How does a protein grip a surface made largely of small side chains and exposed backbone, with only a few aromatic rings to lean on? This site on a YtkA-like domain-containing protein from Actinomycetota poses that problem to a nanobody, which must cover nonpolar patches while satisfying the polar groups it takes away from water. All structures and binding effects here come from computation, not measurement.

Target sequence: MKRLVPLVAAVAALLSAGSAQAVPSGCWATVGLSSLPTGLEAGRPWLVTVRVLQHGRTPLADAKPEIRIRKAAGRVTVFRGRPTAAVGSYSFRVVFPAAGRWTFTVYDGFVPNCAAEHTFKPVMVAPADLAP

Starting nanobody: QVQLVETGGGLVQPGGSLRLSCAASGFIFSKSHHGWARQVPGKGLEWVSYIDVNGKTYYQDSVKGRFTISRDNAKSTVYLQMNSLKPEDTAVYYCATMYRDSSTGKIKISWGQGTQVTVSS

Here is the predicted structure of the unmutated complex.
């Protein structure tokens, strides 16, 4: 039952609260970033390493992490990580194609029932080529 | 919508203490994992501590024995008690929570806006 209704403090809240599922305690991952995407211009790549650790400790060698970016209600653009020599670390080349306020999300790429979207604060991207 | 609001940052001398708080809303706090990450100047974002849904705690090696994470499910608040602070603990500290999104059933992590901690003599 996935119909959780806020005005439901009486009836539907009882049904939804009783069916709400806790996050798994055994298969969750943290992500670390080698840099934050600050000072970016449209079209200029952000080179970043994402470190995927189960419970913040154990490197995940077989994760398939993604960085996903979206401007307002636009389409999501997906960048896929490439494994590095450091186990659990994945390299990315991320390009924001236009100026403005973007959201970015790191999908940690753990196994399907454990994987999570790590949503970060919005990124302000400057216009490209404003000066010679 | 999920909201995470950090408080308790500030300037403190080496050896001092601070207690960070993170007030949370917009999800079921008691069924979620909560934690703290930090951005140290000149470095990327690294996690510091987590407390899972069952109350089990996890710490980065550099803060073990000095920092203590706790949660109060009744107040929907997570805390980070930071003792024996060192200059290398200077960072922006972010509250983070891993929760199940009720509309999609997917597991998501959200972050707060951050609070500055500066350890300087």
């Amino acid at each position: 039952m996935k119909r959780l209704v806020p005005l439901v403090a009486a009836v539907a809240a009882l049904l939804s609260a009783g069916s709400a599922q806790a996050v798994p305690s055994g298969c969750w991952a943290t992500v670390g970033l080698s840099s934050l995407p600050t000072g970016l211009e449209a079209g200029r790549p952000w080179l970043v390493t994402v470190r995927v650790l189960q419970h913040g400790r154990t490197p995940l060698a077989d994760a398939k992490p993604e960085i996903r970016i979206r401007k307002a209600a636009g389409r999501v653009t997906v960048f896929r990580g490439r494994p590095t020599a450091a186990v659990g670390s994945y390299s990315f080349r991320v390009v924001f194609p236009a100026a403005g306020r973007w959201t970015f999300t790191v999908y940690d790429g753990f196994v399907p029932n454990c994987a999570a979207e790590h949503t970060f604060k919005p990124v302000m991207v400057a216009p490209a080529d404003l000066a010679p | 919508q999920v909201q995470l609001v950090e408080t308790g940052g500030g300037l403190v001398q080496p050896g001092g203490s601070l207690r960070l708080s993170c007030a949370a809303s917009g999800f079921i706090f008691s069924k979620s994992h909560h934690g703290w990450a930090r951005q140290v100047p000149g470095k990327g974002l690294e996690w510091v501590s987590y407390i899972d849904v069952n109350g089990k705690t996890y710490y980065q090696d550099s803060v073990k024995g000095r920092f203590t994470i706790s949660r109060d499910n009744a107040k929907s608040t997570v805390y980070l008690q930071m003792n024996s602070l060192k200059p290398e603990d200077t960072a922006v500290y972010y509250c983070a929570t891993m929760y199940r999104d009720s509309s999609t059933g997917k597991i998501k992590i959200s972050w707060g806006q951050g609070t500055q901690v500066t350890v300087s003599s």

Numbering is sequential along each chain, not by an antibody scheme, and residues are the binder's unless assigned to the target. Initially, CDR1 lies along the target loop around V23, CDR2 covers target W28, and CDR3 pairs with the target strand at E117 and T119. Each candidate is made from the incumbent, the best design so far, and compared with it.

What happens with Y58D+R100K, in CDR2 and CDR3? Computed binding goes down. D58 gains a salt bridge to target R57 but gives up the tyrosine's packing against target W28 and H55. K100 loses the arginine's hydrogen bonds to the backbone of target Q21 and A22. The new charge pair apparently cannot repay these losses.

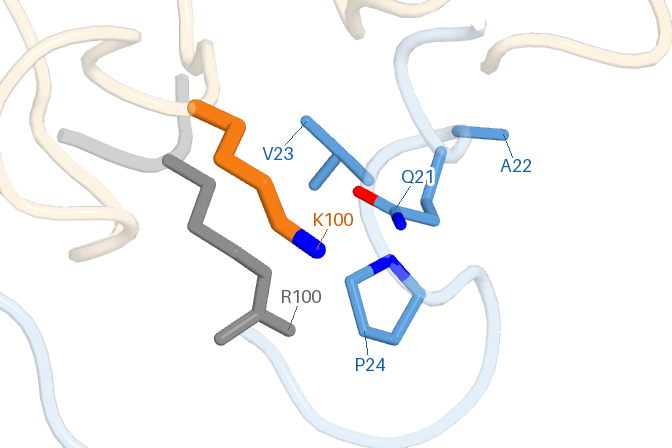
R100K beside target Q21 and A22, with the old side chain gray, the new one orange and target residues blue. The close-ups each come from a single predicted structure, whose polar contacts are dashed; a bond that most other predictions lack is treated as absent in the text.

How does CDR1 take two large aromatics, K31F+H33W? The candidate is predicted to bind more weakly. F31 keeps the backbone pairing with target V23 but drops a hydrogen bond to target A20. W33 still lies against target W28, while Y58 loses its packing, so the bigger ring may be disturbing its neighbours.

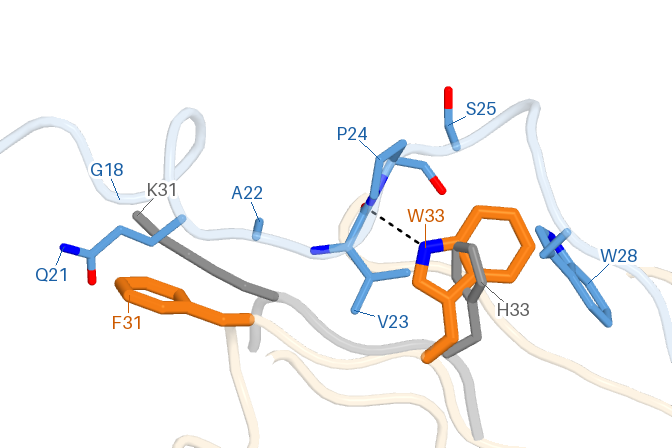
K31F+H33W along target Q21 to S25 and W28.

What about Y58H+K108Y? Computed binding falls. H58 finds no lasting partner where tyrosine covers target W28 and H55, and in CDR3, Y108 only grazes target E117, against which lysine rests. I107 also loses its backbone bond to that glutamate, so either replacement could be responsible.

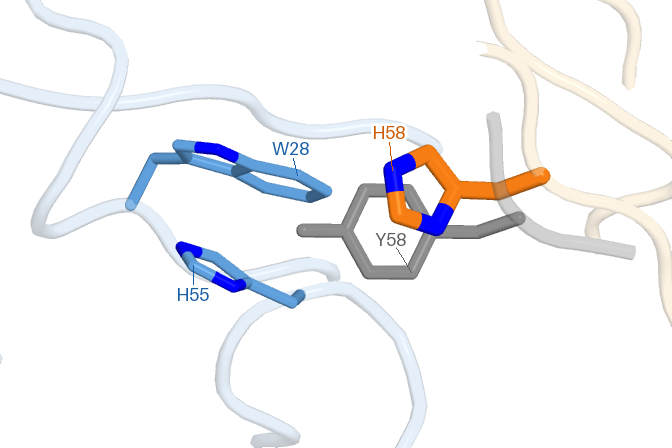
Y58H near target W28 and H55.

Does CDR3 profit from the rings of R100Y+S110F? No, predicted binding is weaker. Y100 rests against target Q21 without arginine's hydrogen bonds to the loop backbone, and F110 makes no stable contact. The rings seem to bury too little to compensate.

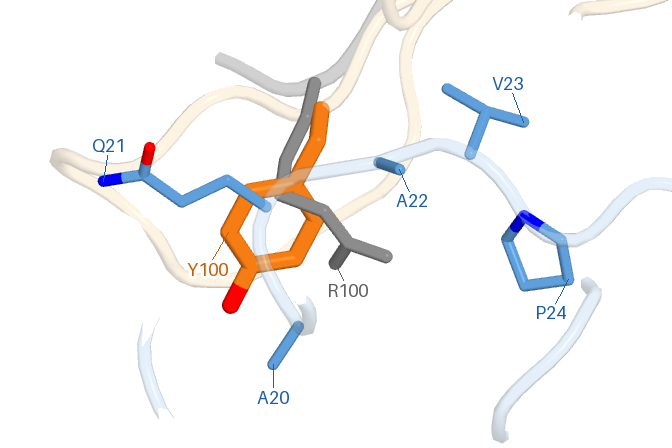
R100Y beside target A20 to P24.

Where does S32K+I107M, spanning CDR1 and CDR3, lead? Computed binding goes down sharply. In the incumbent, S32 brushes target V23, while I107 sits against target P24 and A116. The candidate cannot be placed reliably on the target, so there are no new contacts to explain the fall.

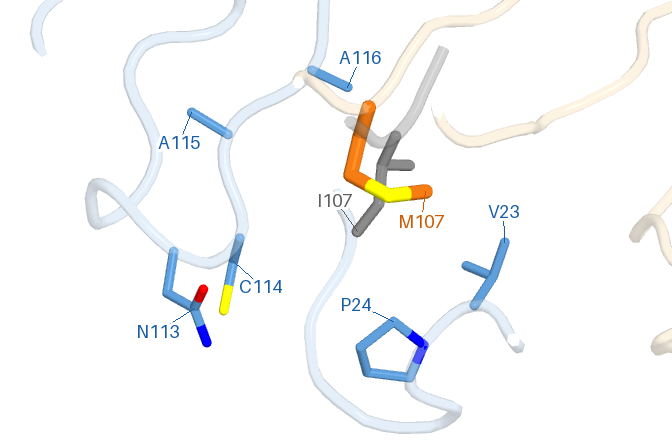
I107M with target V23, P24 and N113 to A116.

Can CDR1 accommodate S32P+H33D? This candidate is predicted to bind more weakly. H33 lies against target V23 and W28 and hydrogen-bonds to target P24 and W28, whereas neither new residue holds a contact. The binder shifts, and K31 loses its backbone bond to target V23. Both the missing ring and proline's rigidity may contribute.

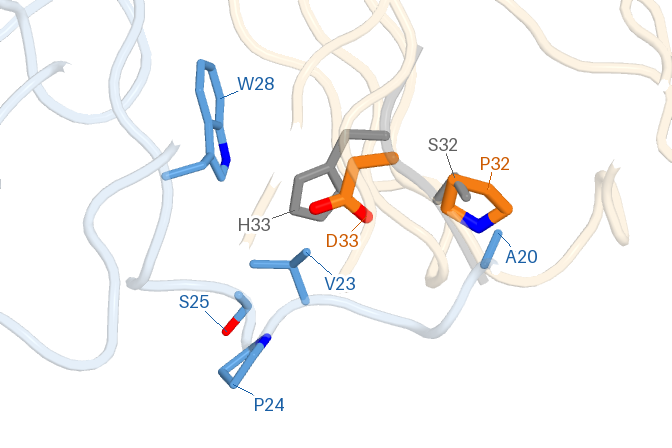
S32P+H33D facing target V23, P24 and W28.

And S32H+I107P? Predicted binding is far weaker, and no trustworthy arrangement of the complex emerges. Proline restricts the backbone and might disrupt the pairing of position 107 with target E117, but contacts cannot confirm this or exclude a role for H32.

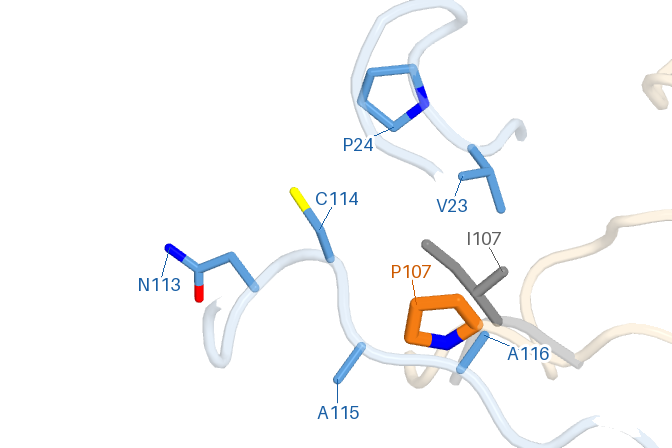
I107P with target P24, C114 and A116.

What does I107K+S110V do in CDR3? Computed binding drops. K107 hydrogen-bonds to the backbone of target C27, N113 and C114, but surrenders isoleucine's packing on target P24 and A116 and its strand pairing. V110, like serine, merely skims target T119. The new bonds may not cover the cost of stripping water from a charge.

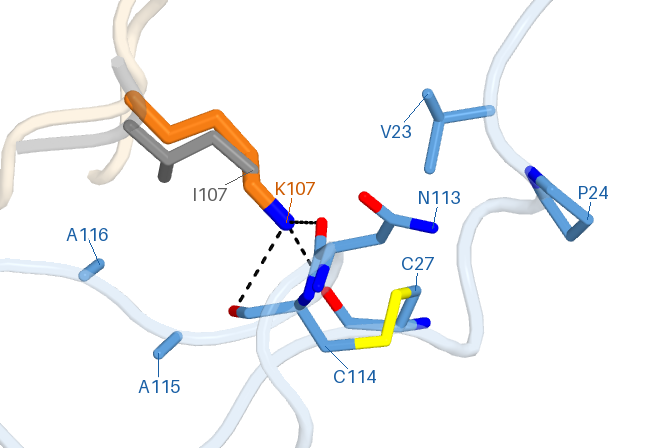
I107K among target C27, N113 and C114.

What if two CDR3 side chains shrink, as in M98G+I109V? Computed binding goes up, and this becomes the incumbent. G98 largely gives up methionine's contact with target W28, while V109 retains the backbone bonds to target E117 and T119 and the packing on target H118. Y50 now engages target H55, and I107 reaches target V23. Less bulk may let the surfaces settle together.

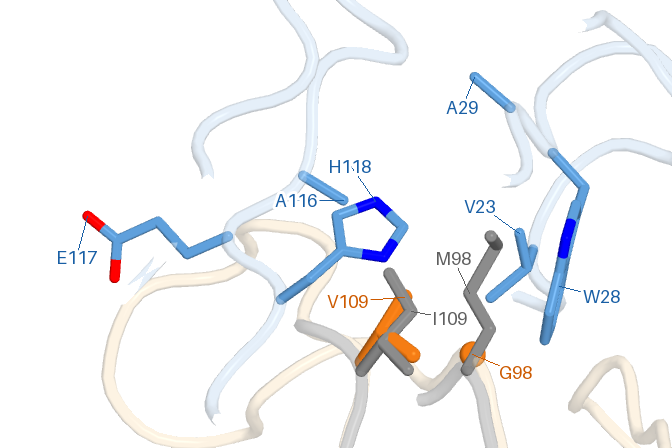
M98G+I109V near target V23, W28 and H118.

How does the new incumbent respond to I107L+K108Q? Computed binding is essentially unchanged, so the incumbent stays. Leucine keeps contact with target V23, C114 and A116, losing target C27 but making the backbone bond to target E117. Position 108 remains marginal. A similarly sized aliphatic group seems acceptable at 107.

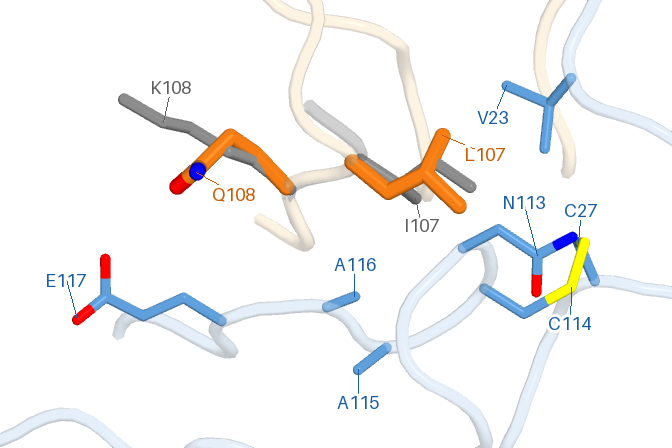
I107L+K108Q beside target V23, C114, A116 and E117.

Is anything gained by Y58Q+V109H? No, the candidate is predicted to bind more weakly. Position 58 trades target H55 for target R57. H109 preserves the strand pairing and reaches target W28, but I107 loses target C114. Crowding at 109 or loss of the tyrosine could account for the result.

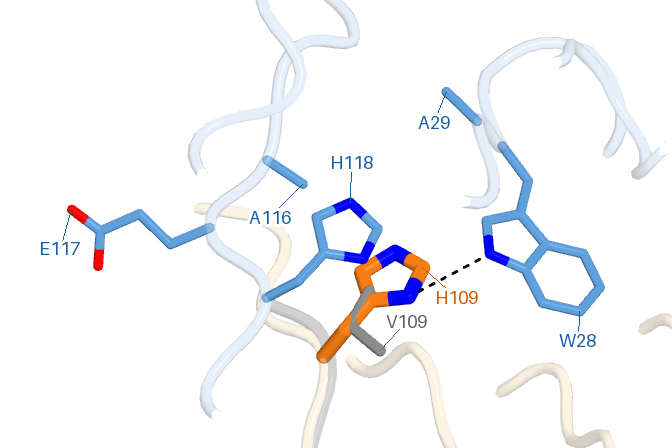
V109H with target W28, E117 and H118.

What follows from S32T+Y58A? Computed binding declines. A58 scarcely reaches target H55, and T32 has no lasting contact. Hydrogen bonds appear elsewhere but seem not to make up for the ring, consistent with the earlier candidates that replace Y58.

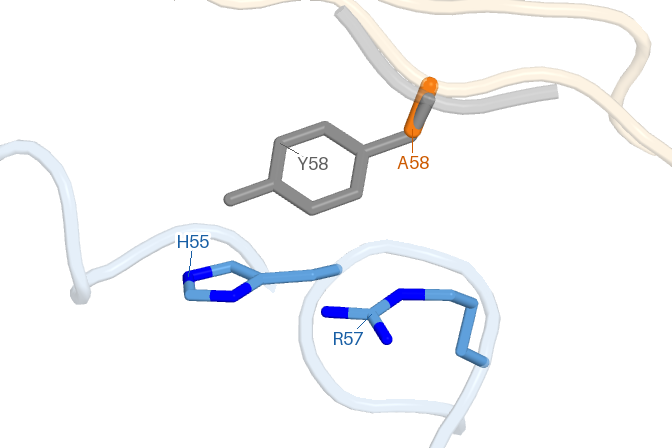
Y58A near target H55 and R57.

Do the hydrophobic replacements N54W+K108L help? Predicted binding weakens. In CDR2, W54 only brushes target S25, as asparagine does. L108 settles against target E117, which gains a salt bridge from K106, while I107 loses target C27. These mostly added contacts do not explain the decline.

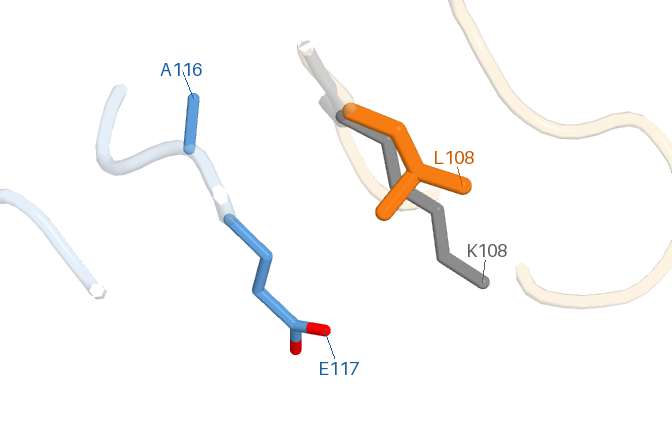
K108L beside target A116 and E117.

How does Y99I+I107F, which relocates a ring within CDR3, fare? Computed binding goes down. Position 99 stays at the fringe of target V23, while F107 exchanges target C27 and C114 for target W28 and A115. A flat ring may fit this nook less well than a branched chain.

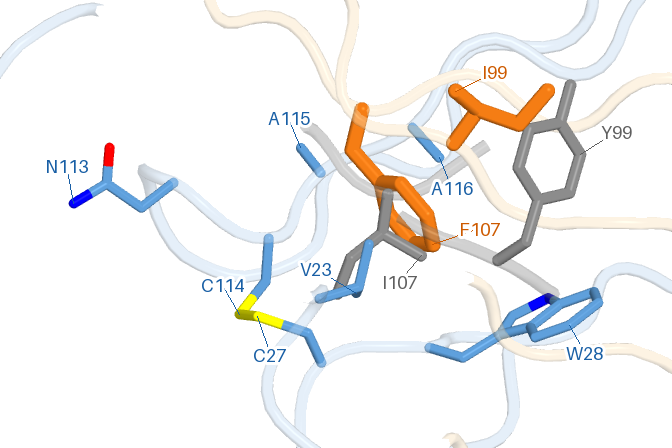
Y99I+I107F among target V23, C27, W28 and A115.

What of the conservative pair I107M+V109I? It is predicted to bind more weakly. M107 keeps target V23 and A116 but leaves both target cysteines. Restored I109 adds contact with target W28, while Y50 loses its hydrogen bond to target H55. Shape appears to matter beyond hydrophobicity.

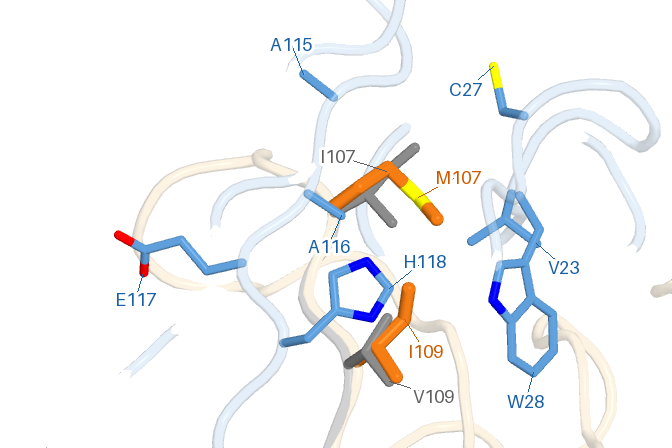
I107M+V109I with target V23, W28, A116 and H118.

What does I28S+H33Y bring to CDR1? The candidate is predicted to bind more tightly, and both replacements carry forward. S28 drops a glancing contact with target A20. Y33 lies against target V23 and W28 without histidine's bond to target P24, while Y50 regains target T30 and Y58 regains target W28. Tyrosine may suit this aromatic cluster better than bulky tryptophan or charged aspartate, although its effect is not isolated.

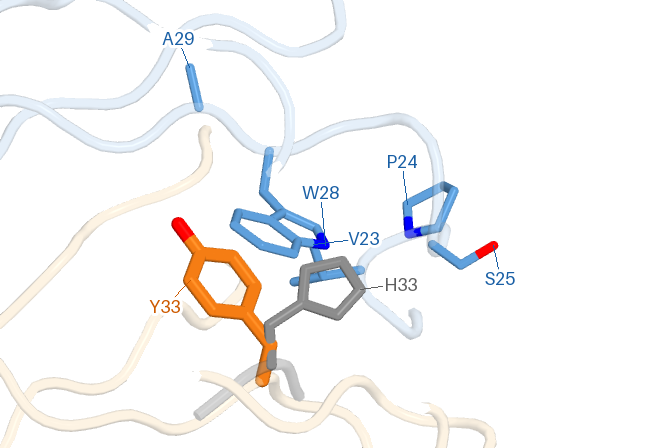
H33Y facing target V23, S25 and W28.

Which way does K31R+N54D move things? Computed binding rises, making this the incumbent. R31 hydrogen-bonds to target Q21 instead of the backbone of target A20, and R100 bonds to the backbone of target A22. Arginine's several donors plausibly suit this loop. D54 hardly meets target S25, though an electrostatic contribution remains possible.

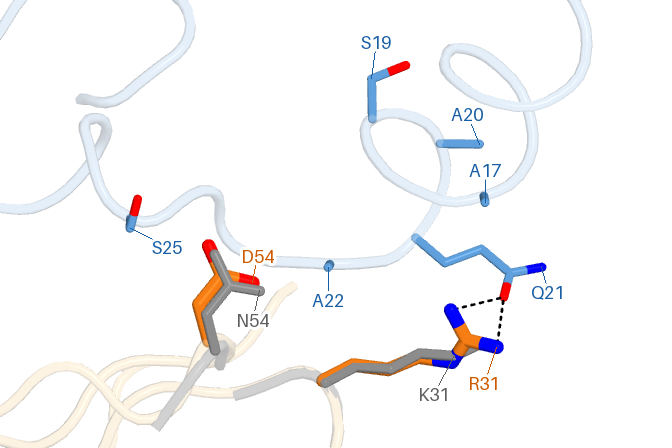
K31R+N54D near target A20, Q21, A22 and S25.

The best design overall carries I28S+K31R+H33Y+N54D+M98G+I109V and is predicted to bind far more tightly than the starting nanobody.

Final sequence: QVQLVETGGGLVQPGGSLRLSCAASGFSFSRSYHGWARQVPGKGLEWVSYIDVDGKTYYQDSVKGRFTISRDNAKSTVYLQMNSLKPEDTAVYYCATGYRDSSTGKIKVSWGQGTQVTVSS

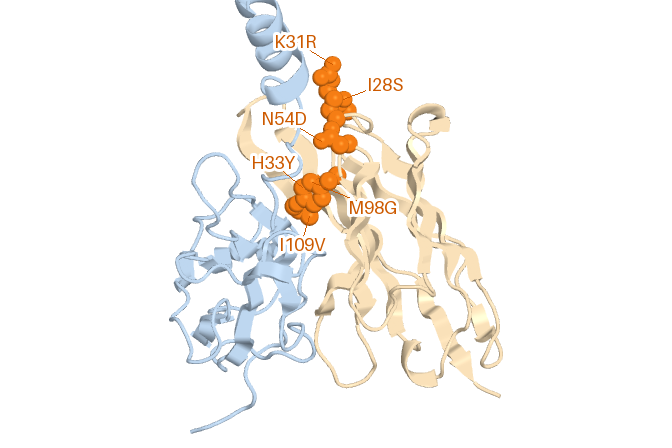
The final complex, with the target pale blue, the binder pale orange and side chains that differ from the start as orange spheres.

So what does this target want? Since replacements come in pairs, the preferences are inferences. The predictions favor tyrosines at 33, 50 and 58 around target W28, and arginines at 31 and 100 along target Q21 and A22. In CDR3 they favor isoleucine or leucine at 107 and valine at 109, paired by backbone with the target strand, together with glycine at 98. The unvaried framework residues Q39, G44, L45, W47 and W111 complete the interface.

The predictions disfavor candidates that replace Y58 or R100, put tryptophan or aspartate at 33, enlarge V109, or bring a charge, a ring or methionine to 107. No candidate replacing S32 improves computed binding, nor does adding aromatic bulk at peripheral positions 54, 108 or 110. Overall, they favor side chains sized to preserve their neighbours' packing over those that simply add contacts.